The target is a RusA family crossover junction endodeoxyribonuclease from Alphaproteobacteria. The site is mostly helical, with a few loop residues, and mixes charged side chains with small nonpolar patches.

Target sequence: MWPELPIEFNVVGTPVSAQSKNTRAKAEWQEKVLAAAQSEVGYERWALMEERLSVSMYYFPQDPMPGDVDNIVKLTLDALAPNIYTEDHLIDRILVQRFNPEVSFSFADPSDTLVEAMTIGSPVLYVCIDEAPLRDLAQ

Starting antibody Fv: VH: QVQLVQSGAEVKKPGASVKVSCKGSGYNFTIGFIHWVRQAPGQRLEWIGEIYPEEEVTKYNQKFKGRVTLTVDISASTAYMELSSLRSEDTAVYYCARENVLTGMDIWGQGTLVTVSS VL: DVVMTQSPLSLPVTPGEPASISCRSSQSLLDSNGNTDLNWYLQKPGQSPQLLIYGASNRSSGVPDRFSGSGSGTDFTLKISRVEAEDVGVYYCMQSLADPDTFGQGTKVEIK

Numbering runs sequentially along each chain. Binder residues are marked heavy or light, and all others belong to the target. Every structure and every shift in binding described here is computed, and none has been checked by experiment.

The first variant is heavy F33D, replacing a CDR-H1 ring that rests against T23 and R24. It comes out far behind the starting design in the prediction. No reliable pose emerges, so the loss of ring packing is only a plausible explanation.

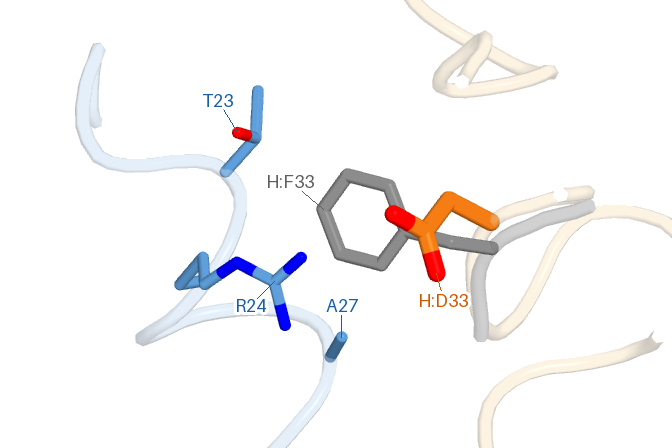
Heavy F33D laid onto the earlier pose near T23, R24 and A27, with the old side chain gray, the new one orange and target residues blue. Throughout, dashed lines are the polar contacts of just the one model drawn; the text follows the consensus of the predictions, so the two can differ.

Heavy E54R comes with light D101Y. The CDR-H2 glutamate sits near the similarly charged D78, while the CDR-L3 aspartate has no stable contact. Predicted affinity increases, and this variant becomes the incumbent. Heavy R54 forms a salt bridge with D78 and lies against L75, though close to positive K74, and light Y101 hydrogen-bonds to R24. Turning repulsion into attraction probably helps, but either change could contribute.

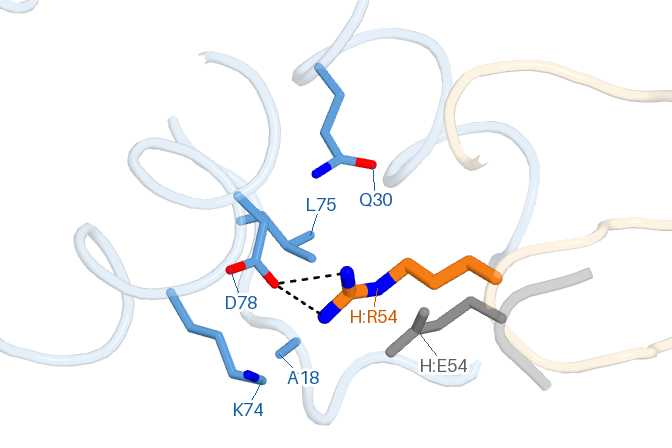
Heavy E54R with target K74, L75 and D78.

Heavy Y27L and heavy Y52R replace two tyrosines, the first grazing N83 and the second contacting T23 and K26. The pair is predicted to bind more weakly than the incumbent. Heavy L27 has no lasting contact, while heavy R52 meets T23 and A27 and hydrogen-bonds to Q30. Contacts lost elsewhere, with A79, L75 and E31, may outweigh that new bond.

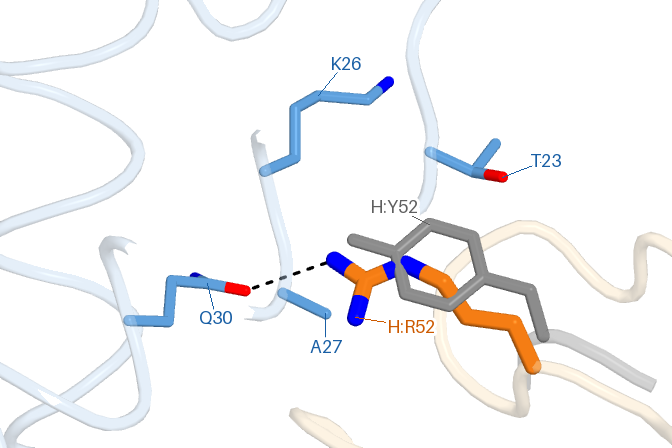
Heavy Y52R with target T23, K26, A27 and Q30.

Heavy Y52F alone removes the hydroxyl from the ring beside T23 and K26. The predicted effect is negative. The ring now touches T23 and A27, and neighbouring side chains lose packing on A79, A27 and L75. The hydroxyl may help seat a ring at this position.

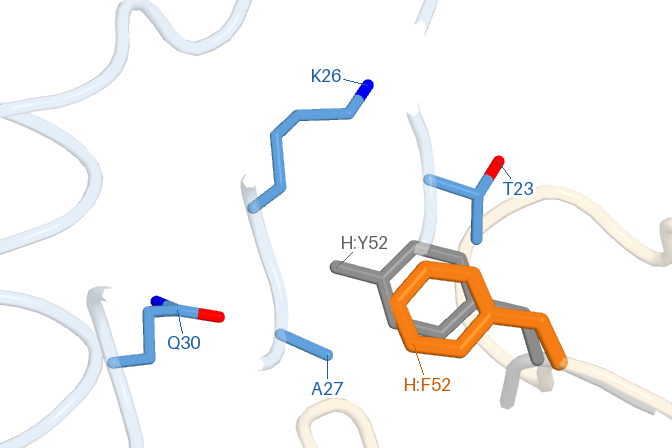
Heavy Y52F beside target T23, K26 and A27.

Next come heavy N28I and heavy V57S. The CDR-H1 asparagine hydrogen-bonds to the backbone of D78 and A81 and touches P82, and the CDR-H2 valine leans on T23. Predicted affinity decreases sharply. Heavy I28 contacts P82 and N83, but its side chain cannot hydrogen-bond, and heavy S57 only brushes T23. Either loss could matter.

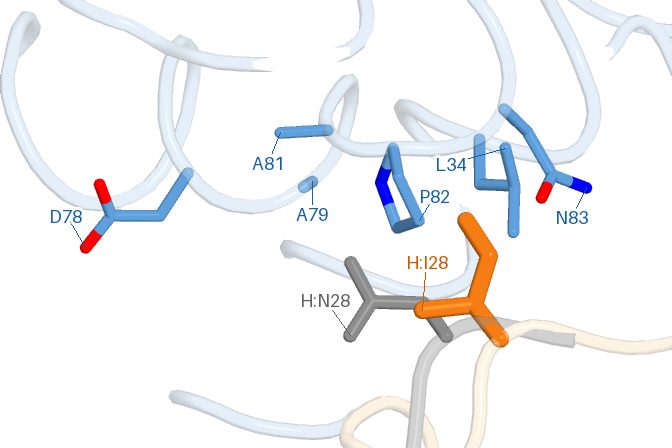
Heavy N28I near target D78, A81, P82 and N83.

Heavy G32R, at a glycine that skims A27 and E31, is paired with heavy Y52T, at the ring against T23 and K26. This variant falls far behind in the prediction. Heavy R32 gains a salt bridge with E31, but heavy T52 keeps only T23, and heavy I31 loses E31 and A79. A long side chain in place of glycine may displace CDR-H1.

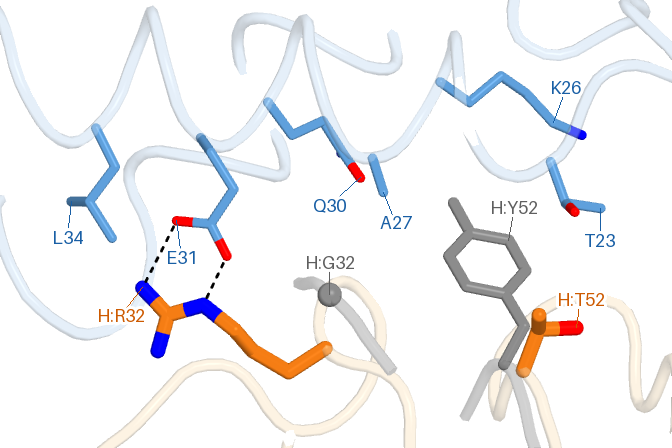
Heavy Y52T and heavy G32R with target T23, K26, A27 and E31.

Heavy E55D shortens the CDR-H2 acid that forms a salt bridge with K26. The change is expected to enhance affinity and joins the incumbent. The same bridge persists, so the contacts do not explain the gain. A shorter side chain may give up less freedom on pairing.

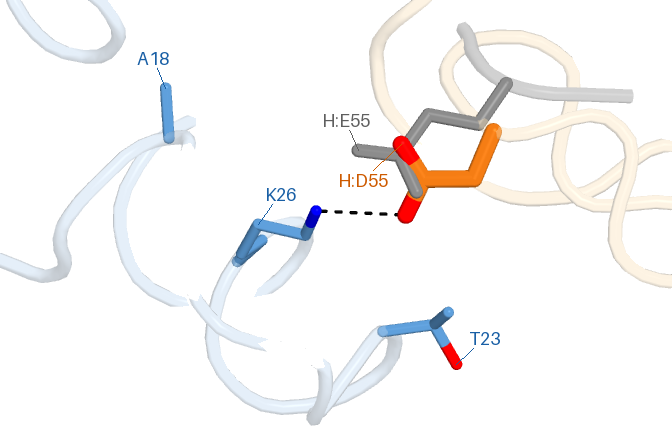
Heavy E55D with target A18, T23 and K26.

Heavy Y52S removes the ring now lying on T23, K26 and A27, while light Y101D reverts the tyrosine bonded to R24. Predicted affinity is about level, and the incumbent stays. Heavy S52 hardly reaches T23 and light D101 has no stable partner, but heavy D55 gains packing and a hydrogen bond with T23, which may compensate.

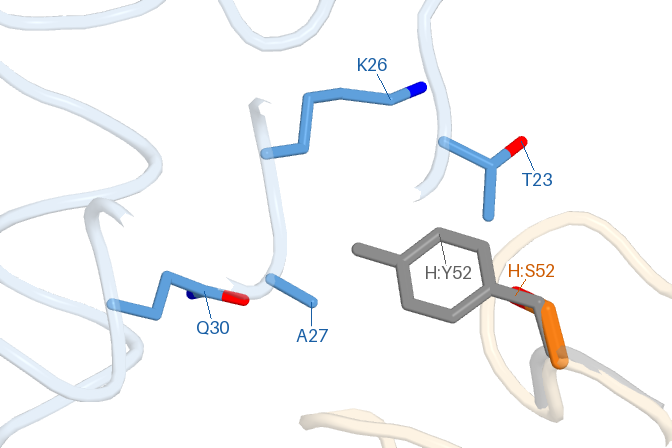
Heavy Y52S beside target T23, K26 and A27.

Heavy T30A alters a residue in faint contact with Q30, and heavy V101Y enlarges a CDR-H3 residue set against A27 and E28. Together they are expected to reduce affinity greatly. The model finds no trustworthy pose. Tyrosine may be too bulky against the helix, though its effect is not isolated.

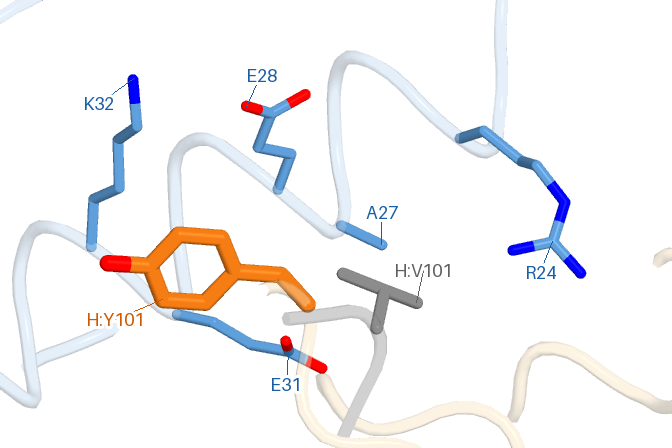
Heavy V101Y near target A27, E28 and E31.

Heavy N28K and heavy R54L replace the asparagine bonded to the D78 and A81 backbone and the arginine engaging L75 and D78. The variant comes out behind in the prediction. Heavy K28 keeps the backbone bonds and adds a salt bridge with D78, while heavy L54 only skims Q30, L75 and D78. The new bridge apparently cannot offset the contacts lost here and elsewhere.

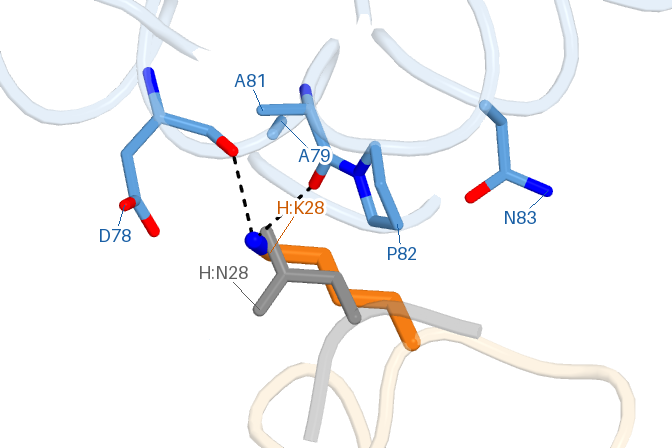
Heavy N28K with target D78, A79, A81 and P82.

Heavy P53V in CDR-H2 and heavy T103I in CDR-H3 alter residues with no persistent target contact. This variant is predicted to bind more tightly, and both changes are carried forward. Neither new residue engages the target, and heavy R98 loses its salt bridge with E31, so the contacts offer no explanation. An effect on loop shape is possible.

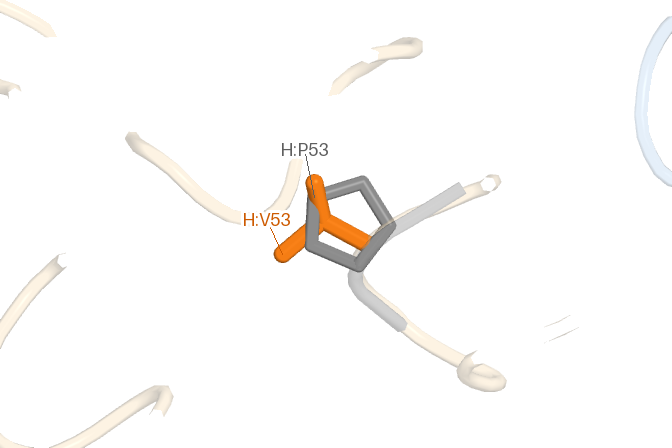
Heavy P53V, with no target residue near enough to draw.

Heavy R54K changes the partner of L75 and D78, while heavy N100R replaces a CDR-H3 asparagine hydrogen-bonded to E31. The predicted effect is strongly negative. Heavy K54 keeps both partners. Heavy R100 touches E31 without that hydrogen bond, and E31 bonds instead to the backbone of heavy V101 and heavy L102. A rearranged CDR-H3 may be responsible, although the lysine cannot be cleared.

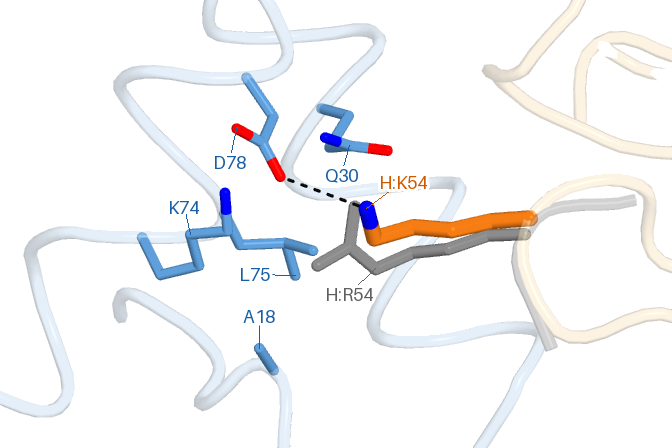
Heavy R54K with target K74, L75 and D78.

Heavy I31L moves the branch of a CDR-H1 side chain nestled among Q30, E31 and A79. The prediction is essentially unchanged, so isoleucine stays. Leucine retains Q30 and E31 but loses A79, suggesting some tolerance in shape here.

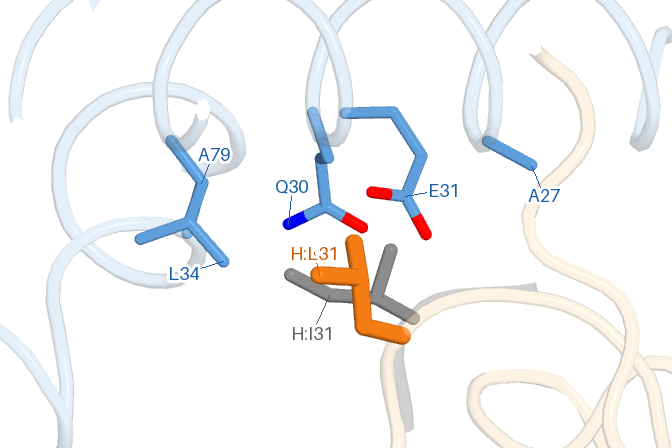
Heavy I31L among target Q30, E31 and A79.

Heavy D55S puts a small neutral residue in place of the acid paired with K26. Predicted affinity decreases. Serine makes only glancing contact with T23 and K26, and the missing salt bridge is the likely cost.

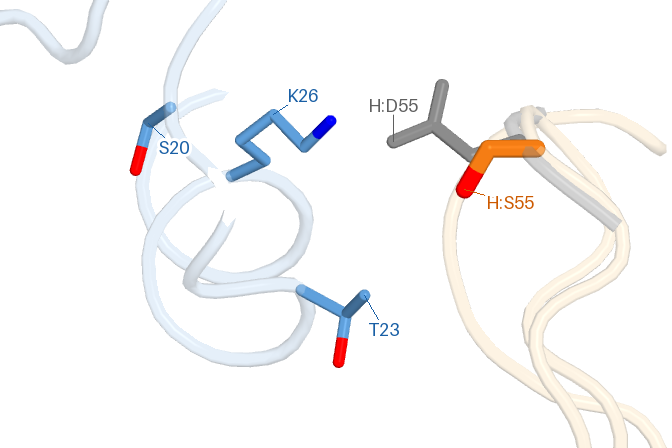
Heavy D55S with target S20, T23 and K26.

Heavy N28F replaces the asparagine that holds the D78 and A81 backbone, and heavy E99Y replaces a CDR-H3 acid paired with R24. The variant is predicted to bind much more weakly. Heavy F28 lies against L34, A79, P82 and N83, heavy Y99 just grazes E31, and heavy N100 loses its hydrogen bond. Added nonpolar contact seems a poor exchange for these polar interactions.

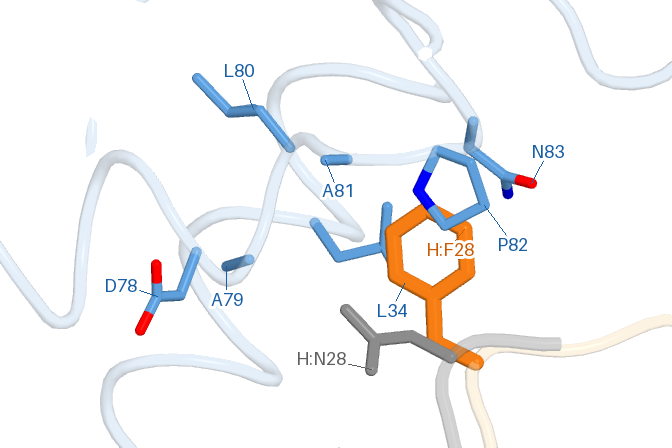
Heavy N28F near target L34, D78, A79, A81, P82 and N83.

Heavy D55N keeps the size of the aspartate paired with K26 but removes its charge. It lands far behind the incumbent in the prediction. Asparagine scarcely contacts K26, which again suggests that charge matters. The contacts do not explain why it fares worse than serine.

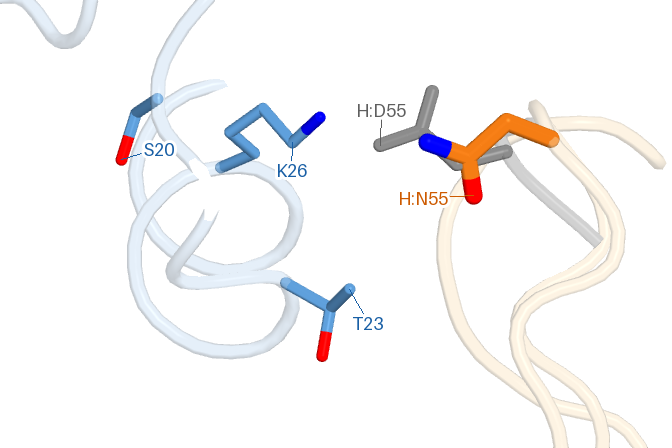
Heavy D55N with target S20, T23 and K26.

Heavy F33S swaps the ring on T23 and R24 for a small polar group. Predicted affinity decreases steeply. Serine holds no stable contact, and heavy E50 loses its salt bridge with R24. Since aspartate also fares badly here, the ring probably matters, perhaps by holding R24 in place.

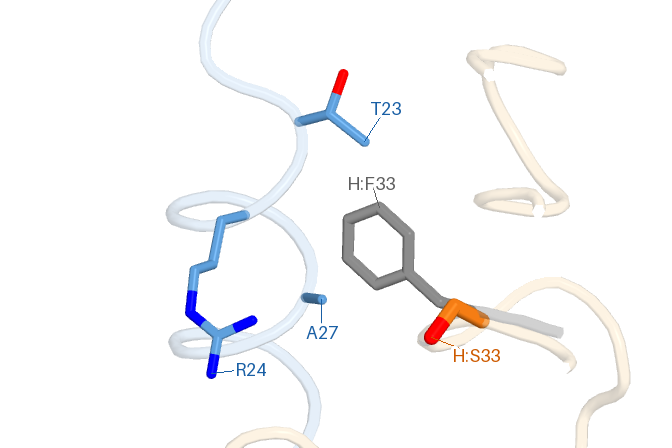
Heavy F33S beside target T23, R24 and A27.

The best design carries heavy P53V, heavy E54R, heavy E55D, heavy T103I and light D101Y. It comes out far ahead of the start in the prediction, with a confidently modelled interface.

Final sequence: VH: QVQLVQSGAEVKKPGASVKVSCKGSGYNFTIGFIHWVRQAPGQRLEWIGEIYVRDEVTKYNQKFKGRVTLTVDISASTAYMELSSLRSEDTAVYYCARENVLIGMDIWGQGTLVTVSS VL: DVVMTQSPLSLPVTPGEPASISCRSSQSLLDSNGNTDLNWYLQKPGQSPQLLIYGASNRSSGVPDRFSGSGSGTDFTLKISRVEAEDVGVYYCMQSLADPYTFGQGTKVEIK

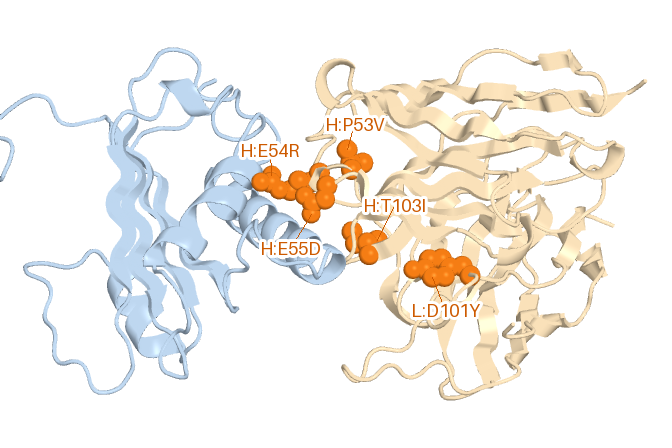
The final complex, with the target pale blue, the binder pale orange and side chains that differ from the start as orange spheres.

The predictions favor a binder that matches this site's charges, mainly through the heavy chain. That means an acid at heavy 55 for K26, preferably aspartate, arginine at heavy 54 for D78, and acids at heavy 50 and heavy 99 for R24. They also favor phenylalanine at heavy 33, asparagine at heavy 28 for the D78 and A81 backbone, asparagine at heavy 100 for E31, and aliphatic residues at heavy 31, heavy 101 and heavy 102 along the helix. Tyrosine is preferred to phenylalanine at heavy 52, although one variant lacking both it and light Y101 holds level.

The preferences at heavy 33, heavy 52 and heavy 55 have support from single changes, while most others rest on paired changes or contacts alone. The predictions argue most clearly against removing the heavy 33 ring or neutralizing heavy 55, and more tentatively against adding bulk at heavy 32, heavy 100 or heavy 101, or trading polar interactions for nonpolar surface.